The target is a bacterial ABM domain-containing protein.

Target sequence: MSFVAISKVKFPPALKEAIHAFGLEMVAEAKSQAGLISISFHQSHDENETMMYWEWESQEDHERCMQSEDWNVLMKKSGTLFQSSDVVFSIQTYNRLA

Starting binder sequence: GSIQEIIEIFDEFNETYKKYKASKDPKDLKRLRELIDLFIEVVSSDPKLEKNAFAAMLLSQMKLSFEGITN

A model of the two together, with the target as the first chain:
Amino acid sequence: MSFVAISKVKFPPALKEAIHAFGLEMVAEAKSQAGLISISFHQSHDENETMMYWEWESQEDHERCMQSEDWNVLMKKSGTLFQSSDVVFSIQTYNRLA
Amino acid sequence: GSIQEIIEIFDEFNETYKKYKASKDPKDLKRLRELIDLFIEVVSSDPKLEKNAFAAMLLSQMKLSFEGITN
Repeated sequence: MSFVAISKVKFPPALKEAIHAFGLEMVAEAKSQAGLISISFHQSHDENETMMYWEWESQEDHERCMQSEDWNVLMKKSGTLFQSSDVVFSIQTYNRLA
Repeated sequence: GSIQEIIEIFDEFNETYKKYKASKDPKDLKRLRELIDLFIEVVSSDPKLEKNAFAAMLLSQMKLSFEGITN
């Protein structure tokens, strides 16, 4: 059964382009990882939130991605971007039912 | 500072996670839980970190990794 993660970032208008650029770096890195089935990156219609859908062949593939050096370098790089009190991050995981 | 402290905890978590996956040593598993708890304590003791999205991202990754090996 495939493993799904959905992450969301809420942000103020001034950070939109930087948030988009960081999200695209995450997409590129994820596409280099084994076990990725699909990834899609979305902007909300009111433009104050992005959503990223990740689907992996297994939970182990998702965990392997999160433990990779390239991924952790990217996560730490977000520190200056995500330190604003107006940025909100969340993530949930799911089993795909259909 | 507090940001540097949570980065250090995150780095130790990742190193310990790799050790645990290779060795399956119960002491490493216990340390992973301790590092998550320590991270939460540091965040909860600093109002600037409580709503910090960077801290939330690091914690989420650590919790998801830990749940994957314990579930």

All structures and effects on binding described here are computed estimates, and none has been tested in the laboratory.

The first variant changes the starting design, our initial reference, by mutating Tyr17 to Leu and Phe54 to Tyr. Tyr17 hydrogen-bonds to the target's Glu63 and rests against Gln67, while Phe54 lies on the target's Lys76, Ser78 and Gly79. The predicted binding call is a large loss. No reliable bound arrangement emerges, so there are no new contacts to read, and neither mutation can be singled out.

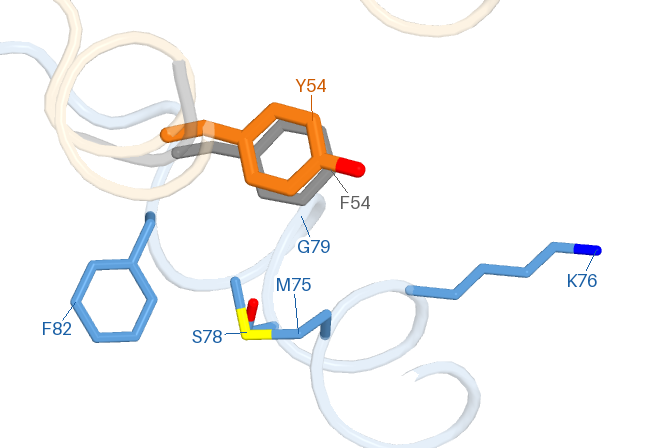
Phe54 to Tyr near the target's Lys76, Ser78 and Gly79, with the old side chain in gray, the new one in orange and target residues in blue. Dashes in these pictures mark polar contacts in a single prediction; the discussion ignores those that don't recur across predictions.

Next come Ser60 to Thr and Glu67 to Leu, both in the binder's third helix. Ser60 only grazes the target's Phe89 and Ile91, and Glu67 has no consistent partner. Following these mutations, the target is expected to be bound less well than by the reference. Thr60 settles against Ile91, but the binder's Leu64 loses that same residue, and Leu67 finds no lasting contact. The added methyl group may simply displace a useful neighbor.

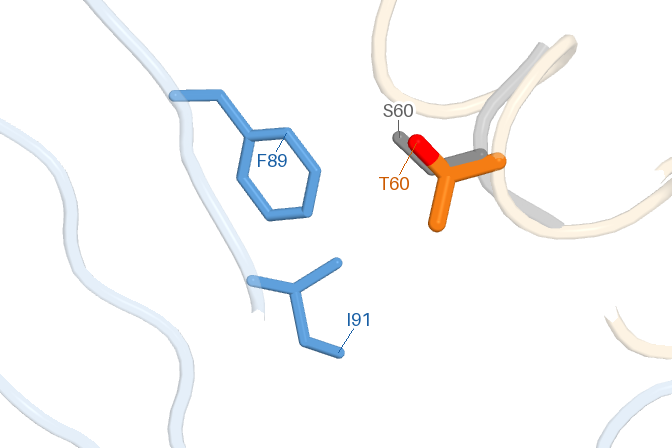
Ser60 to Thr beside the target's Phe89 and Ile91.

Phe54 to Tyr is now paired with Met57 to Phe. Phe54 covers the target's Lys76, Ser78 and Gly79, and Met57 nestles among Met75, Phe82 and Phe89. The modeled grip on the target loosens sharply. Tyr54 trades Lys76 for Phe82, while Phe57 reaches the target's Phe22 but gives up Met75. A rigid ring may fit this hydrophobic pocket less well than flexible methionine, although Tyr54 could equally be responsible.

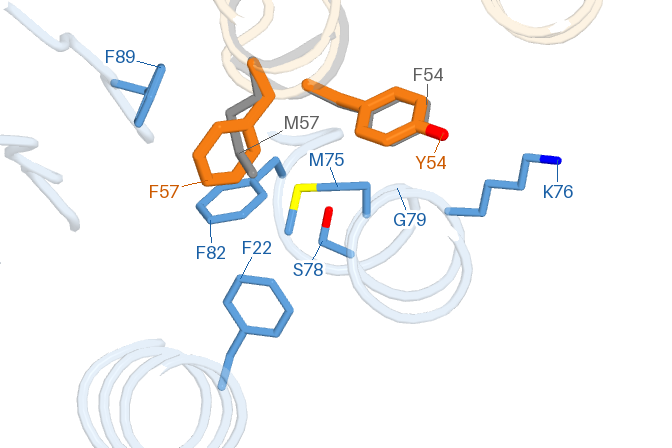
Met57 to Phe and Phe54 to Tyr among the target's Phe22, Met75, Gly79, Phe82 and Phe89.

In the binder's first helix, the next variant makes Ile3 to Phe and Asn14 to His. Ile3 brushes the target's Gln83, and Asn14 hydrogen-bonds to Gln67. Relative to the reference, the pair is predicted to favor complex formation, and this variant becomes the reference. Phe3 leans on Gln83. His14 keeps the bond to Gln67, adds one to Glu69, and lies against both and Asn72. Its flat, polar ring plausibly suits this patch by combining packing with hydrogen bonding, though this variant alone cannot divide the credit.

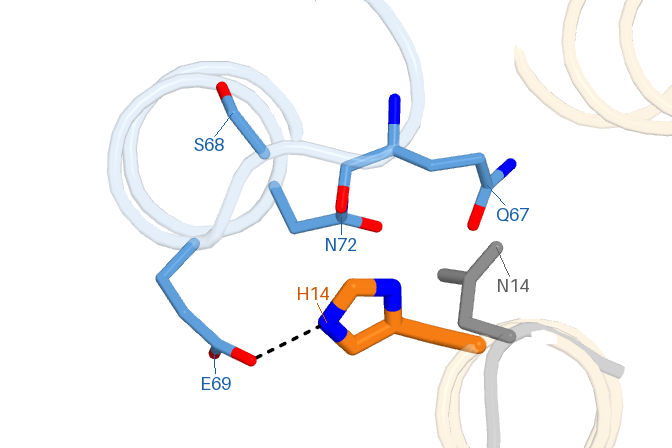
Asn14 to His beside the target's Gln67, Glu69 and Asn72.

Tyr17 to Ile is tried with Glu67 to Val. Tyr17 hydrogen-bonds to the target's Glu63 and rests on it and Gln67, whereas the binder's Glu67 just skims Gln59. The computed call is a large loss of binding. Val67 remains peripheral, and Ile17 keeps only Gln67. The binder's Lys21 also loses its salt bridge to Glu63. Isoleucine has neither tyrosine's reach nor its hydroxyl, so the loss of Glu63 is the likelier explanation.

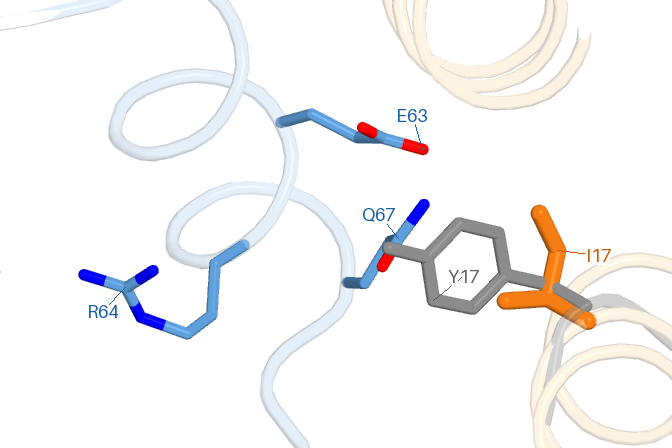
Tyr17 to Ile near the target's Glu63, Arg64 and Gln67.

The next mutations are Phe54 to Glu and Ile69 to Val. In the current reference, Phe54 lies across the target's Gly79, Phe82 and Gln83, with a backbone hydrogen bond to Phe82, and Ile69 hardly reaches Glu63. With these changes, the target should be bound worse than by the reference, according to the prediction. Val69 meets Glu63, but Glu54 retains only Gly79, and the binder's Phe3 and Asn52 both let go of Gln83. A carboxylate is probably a poor substitute for a ring on this largely nonpolar surface.

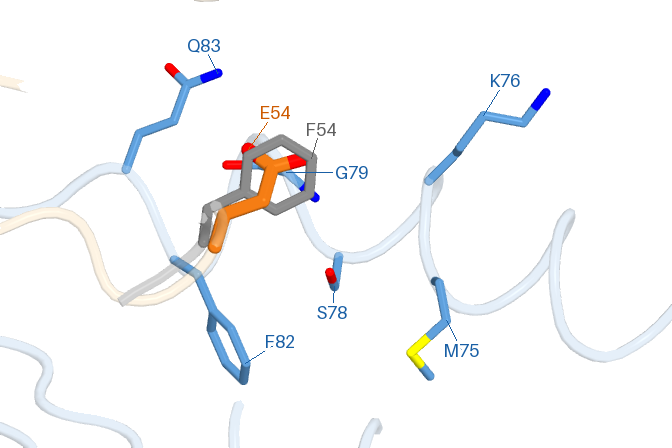
Phe54 to Glu near the target's Gly79, Phe82 and Gln83.

Leu64 to Arg is made alone. The leucine sits among the target's His62, Met66, Ile91 and Thr93, where a helix meets a strand. The predicted grip becomes much looser. Arg64 hydrogen-bonds to His62 and still touches Met66, but leaves Ile91 and Thr93. The site appears to need compact hydrophobic bulk, and the new hydrogen bond does not seem to repay the lost packing.

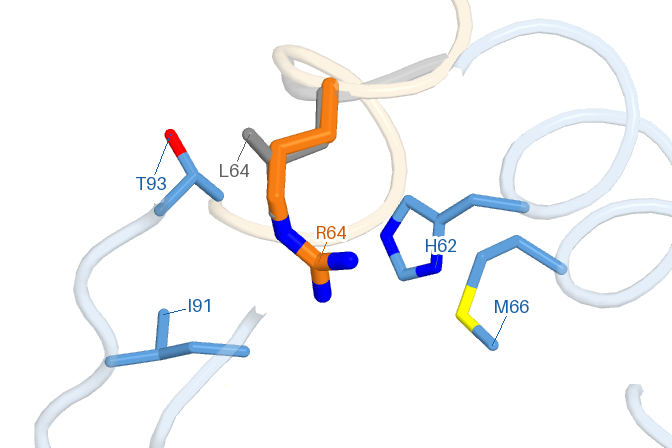
Leu64 to Arg among the target's His62, Met66, Ile91 and Thr93.

Another variant combines Phe3 to Gln with Phe54 to Val. Both rings touch the target's Gln83, and Phe54 also covers Gly79 and Phe82. Compared with the reference, the modeled variant strongly disfavors complex formation. Gln3 hydrogen-bonds to the backbone of Gly79, and Val54 contacts Ser78, Gly79 and Phe82 but not Gln83. The binder's Met57 also slips off Phe82. Valine may be too small to hold this end of the interface in place.

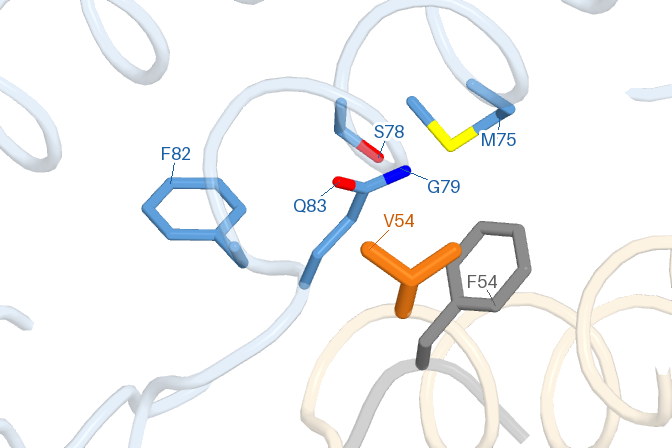
Phe54 to Val near the target's Ser78, Gly79, Phe82 and Gln83.

Asn52 to Gln comes with Phe54 to Thr. Asn52, in the loop before the third helix, hydrogen-bonds to the backbone of the target's Gln83, next to where Phe54 covers Gly79 and Phe82. The prediction for binding is a large loss. Gln52 touches Gln83 without the hydrogen bond, and Thr54 bonds to Ser78 and Gly79 but abandons Phe82 and Gln83. Polar contacts apparently cannot replace the ring's broad coverage, though either mutation may contribute.

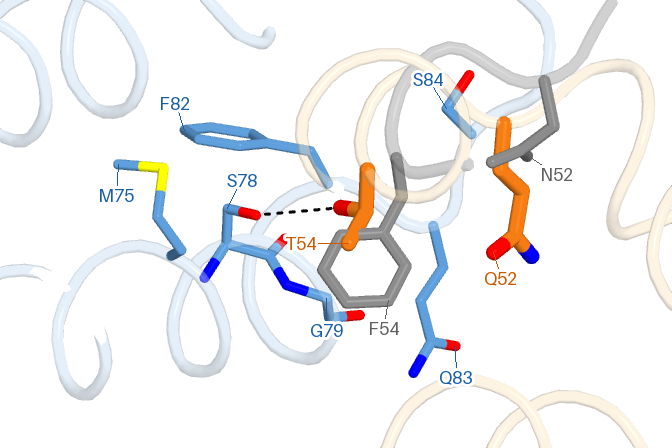
Phe54 to Thr and Asn52 to Gln near the target's Ser78, Gly79, Phe82 and Gln83.

Asn52 to Ser, on its own, alters the same residue that bonds to the target's Gln83 backbone. Following this mutation, the target is expected to be bound about as well as by the reference, which is retained. Ser52 makes only glancing contact with Phe82 and Gln83. The hydrogen bond therefore looks dispensable, which shifts suspicion in the previous variant toward Thr54.

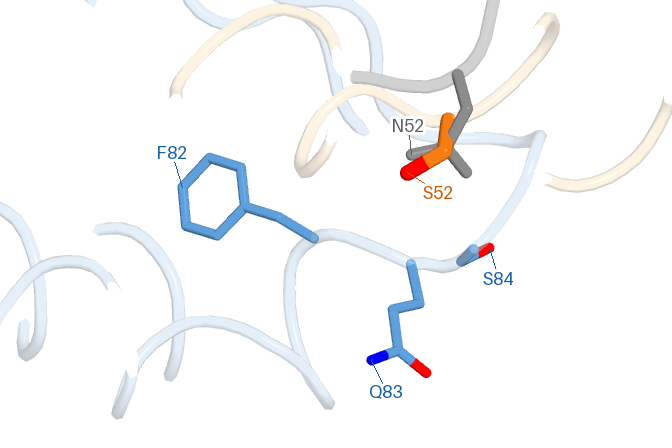
Asn52 to Ser beside the target's Phe82, Gln83 and Ser84.

His14 to Tyr replaces the ring that hydrogen-bonds to the target's Gln67 and Glu69 and touches Asn72. The computed grip slackens greatly. Tyr14 merely rests on Gln67, and the binder's Phe13, Tyr17 and Lys21 all lose contacts with Gln67 or Glu63. An aromatic ring alone seems insufficient: tyrosine is longer and carries its polar group at the tip, probably too far out for these partners.

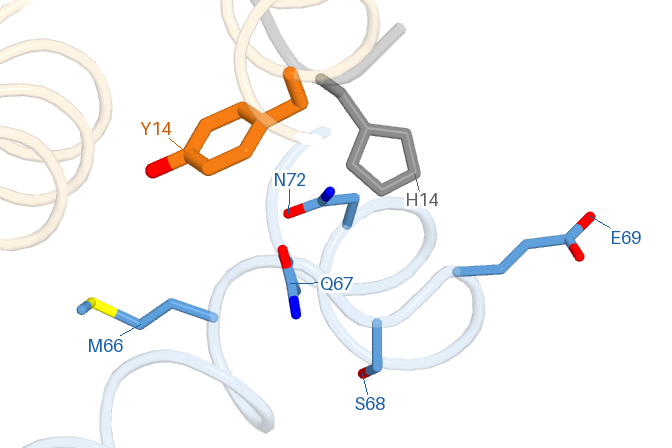
His14 to Tyr beside the target's Gln67, Glu69 and Asn72.

Phe3 to Ile restores the starting residue where the ring leans on the target's Gln83. Relative to the reference, this is predicted to leave complex formation essentially unaffected, so Phe3 stays. Ile3 also reaches Gln83. Because this variant differs from the starting design only by His14, it points to the histidine as the source of the earlier gain.

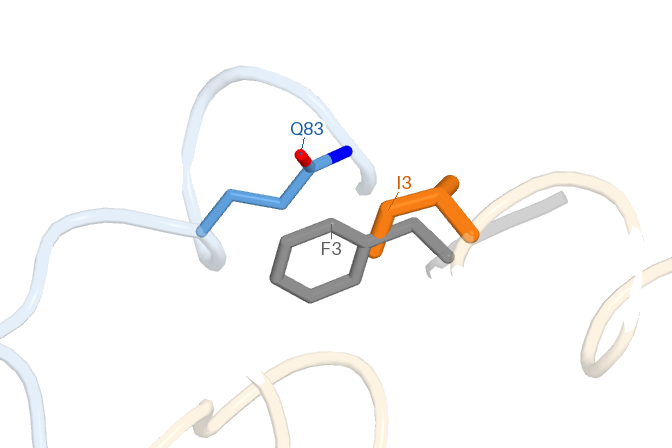
Phe3 to Ile beside the target's Gln83.

Phe3 to Gln returns, now with Asn71 to Ser at the binder's C-terminus. Phe3 contacts the target's Gln83, and Asn71 scarcely reaches Gln59. The predicted binding call is little or no change, and the reference stands. Gln3 only brushes Gly79 and Gln83, while Ser71 hydrogen-bonds to Gln59. Unless the two effects cancel, position 3 is permissive, making Val54 the likelier cause of the loss when it accompanied Gln3.

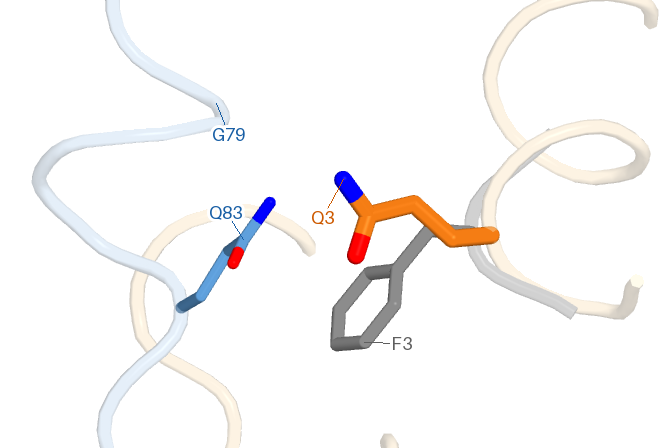
Phe3 to Gln near the target's Gly79 and Gln83.

Phe10 to Met and His14 to Phe alter neighboring turns of the first helix. Phe10 lies against the target's Asn72 and Lys76, and His14 engages Gln67, Glu69 and Asn72. After these mutations, the target is expected to be bound far worse than by the reference. The modeled complex is too uncertain to interpret. Phenylalanine cannot make histidine's side-chain hydrogen bonds, which would fit the tyrosine result, but Met10 may matter too.

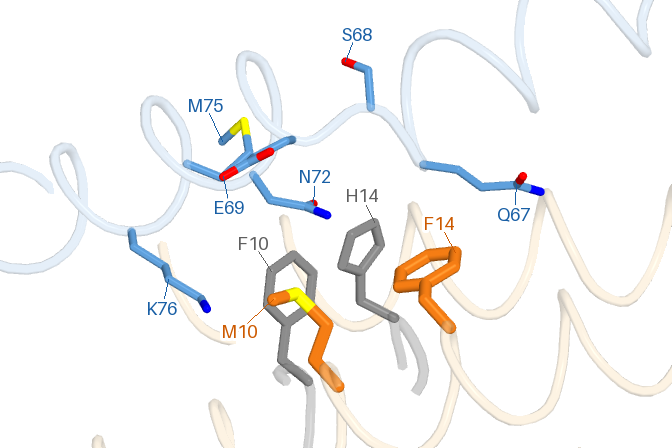
His14 to Phe and Phe10 to Met near the target's Gln67, Glu69, Asn72 and Lys76.

Gln61 to Asn shortens a side chain in the middle of the third helix. Gln61 touches the target's Met66 and hydrogen-bonds to its backbone and to Trp71. The predicted grip tightens, and this variant becomes the reference. Asn61 keeps the backbone bond and exchanges Trp71 for Gln67. Meanwhile, the binder's Leu58 meets Met75 and Phe54 regains Lys76. The shorter amide may let the helix seat more closely while still satisfying polar partners.

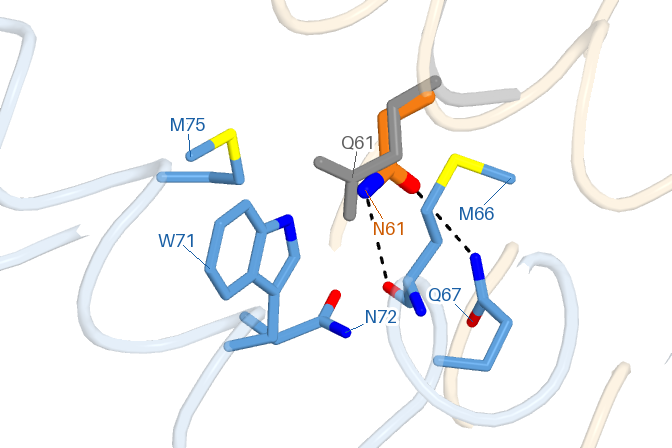
Gln61 to Asn among the target's Met66, Gln67, Trp71 and Met75.

Phe13 to Leu changes a binder residue whose only partner is the target's Gln67. Against the new reference, the mutation is computed to disfavor complex formation strongly. Leu13 has no stable contact, and His14 loses its hold on Gln67. The binder's Glu15 also comes close to the like-charged Glu69. The phenyl ring may help position Gln67 for histidine, which would explain how a modest contact can matter so much.

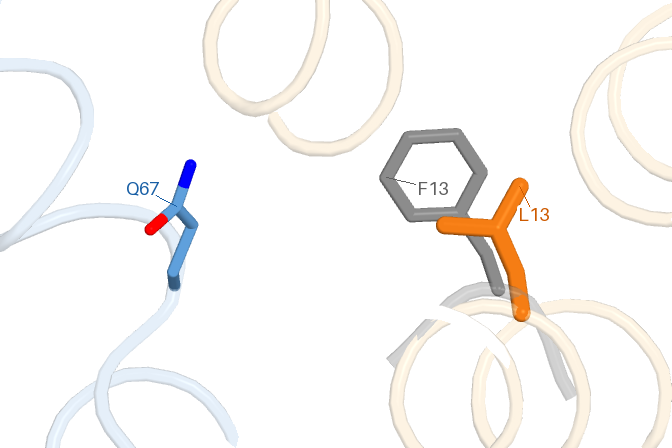
Phe13 to Leu beside the target's Gln67.

His14 to Arg replaces the residue that now bonds to the target's Gln67, through both backbone and side chain, and to Glu69, while touching Asn72. The modeled binding call is a loss. Arg14 keeps the backbone bond, forms a salt bridge with Glu69 and hydrogen-bonds to Asn72. However, it leaves the Gln67 side chain, as does Phe13, and approaches the positive Lys76. Repulsion and a poorer fit around Gln67 probably outweigh the salt bridge.

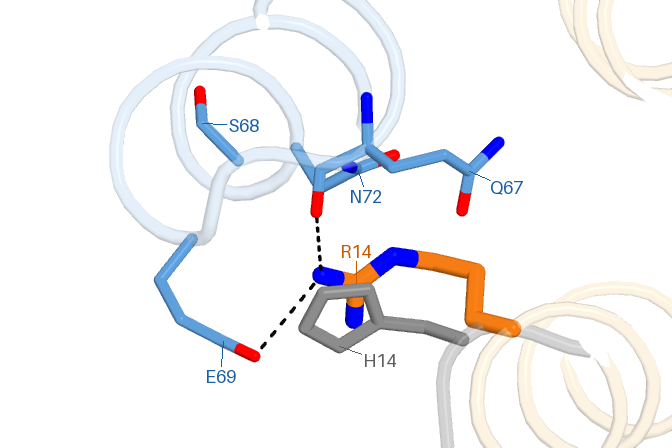
His14 to Arg beside the target's Gln67, Glu69 and Asn72.

The best design overall carries Ile3 to Phe, Asn14 to His and Gln61 to Asn. It is predicted to bind far better than the starting design, with a confidently modeled interface.

Final binder sequence: GSFQEIIEIFDEFHETYKKYKASKDPKDLKRLRELIDLFIEVVSSDPKLEKNAFAAMLLSNMKLSFEGITN

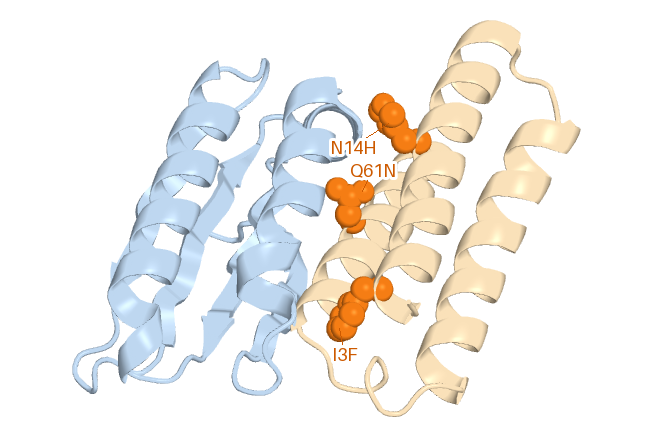
The final complex, with the target in pale blue, the binder in pale orange and the side chains that differ from the start as orange spheres.

The predictions favor a binder that surrounds the target's Gln67 with well-fitted rings and short polar groups. Histidine is the best residue tried at binder position 14, where it links Gln67 to Glu69. Phenylalanine beats leucine at 13, and asparagine beats glutamine at 61. Tyrosine at 17, bonding to the target's Glu63, also looks worth keeping, although it was never changed alone. Around these, the binder's Asp11, Lys18 and Lys21 form salt bridges with Lys76, Glu69 and Glu63 respectively, but their value is untested.

Along the third helix, the predictions favor hydrophobic side chains of matching shape: leucine at 64 against the target's Met66 and Ile91, probably methionine at 57 among Met75, Phe82 and Phe89, and probably phenylalanine at 54 across Gly79 and Phe82. Every variant that replaces Phe54 fares worse, though each carries a second mutation. Binder positions 3 and 52, at the rim, appear more tolerant. The changes to avoid are arginine at 64, longer side chains at 14, and shrinking the rings at 13, 17 or 54, since a new hydrogen bond or salt bridge repeatedly fails to make up for a lost fit in these models.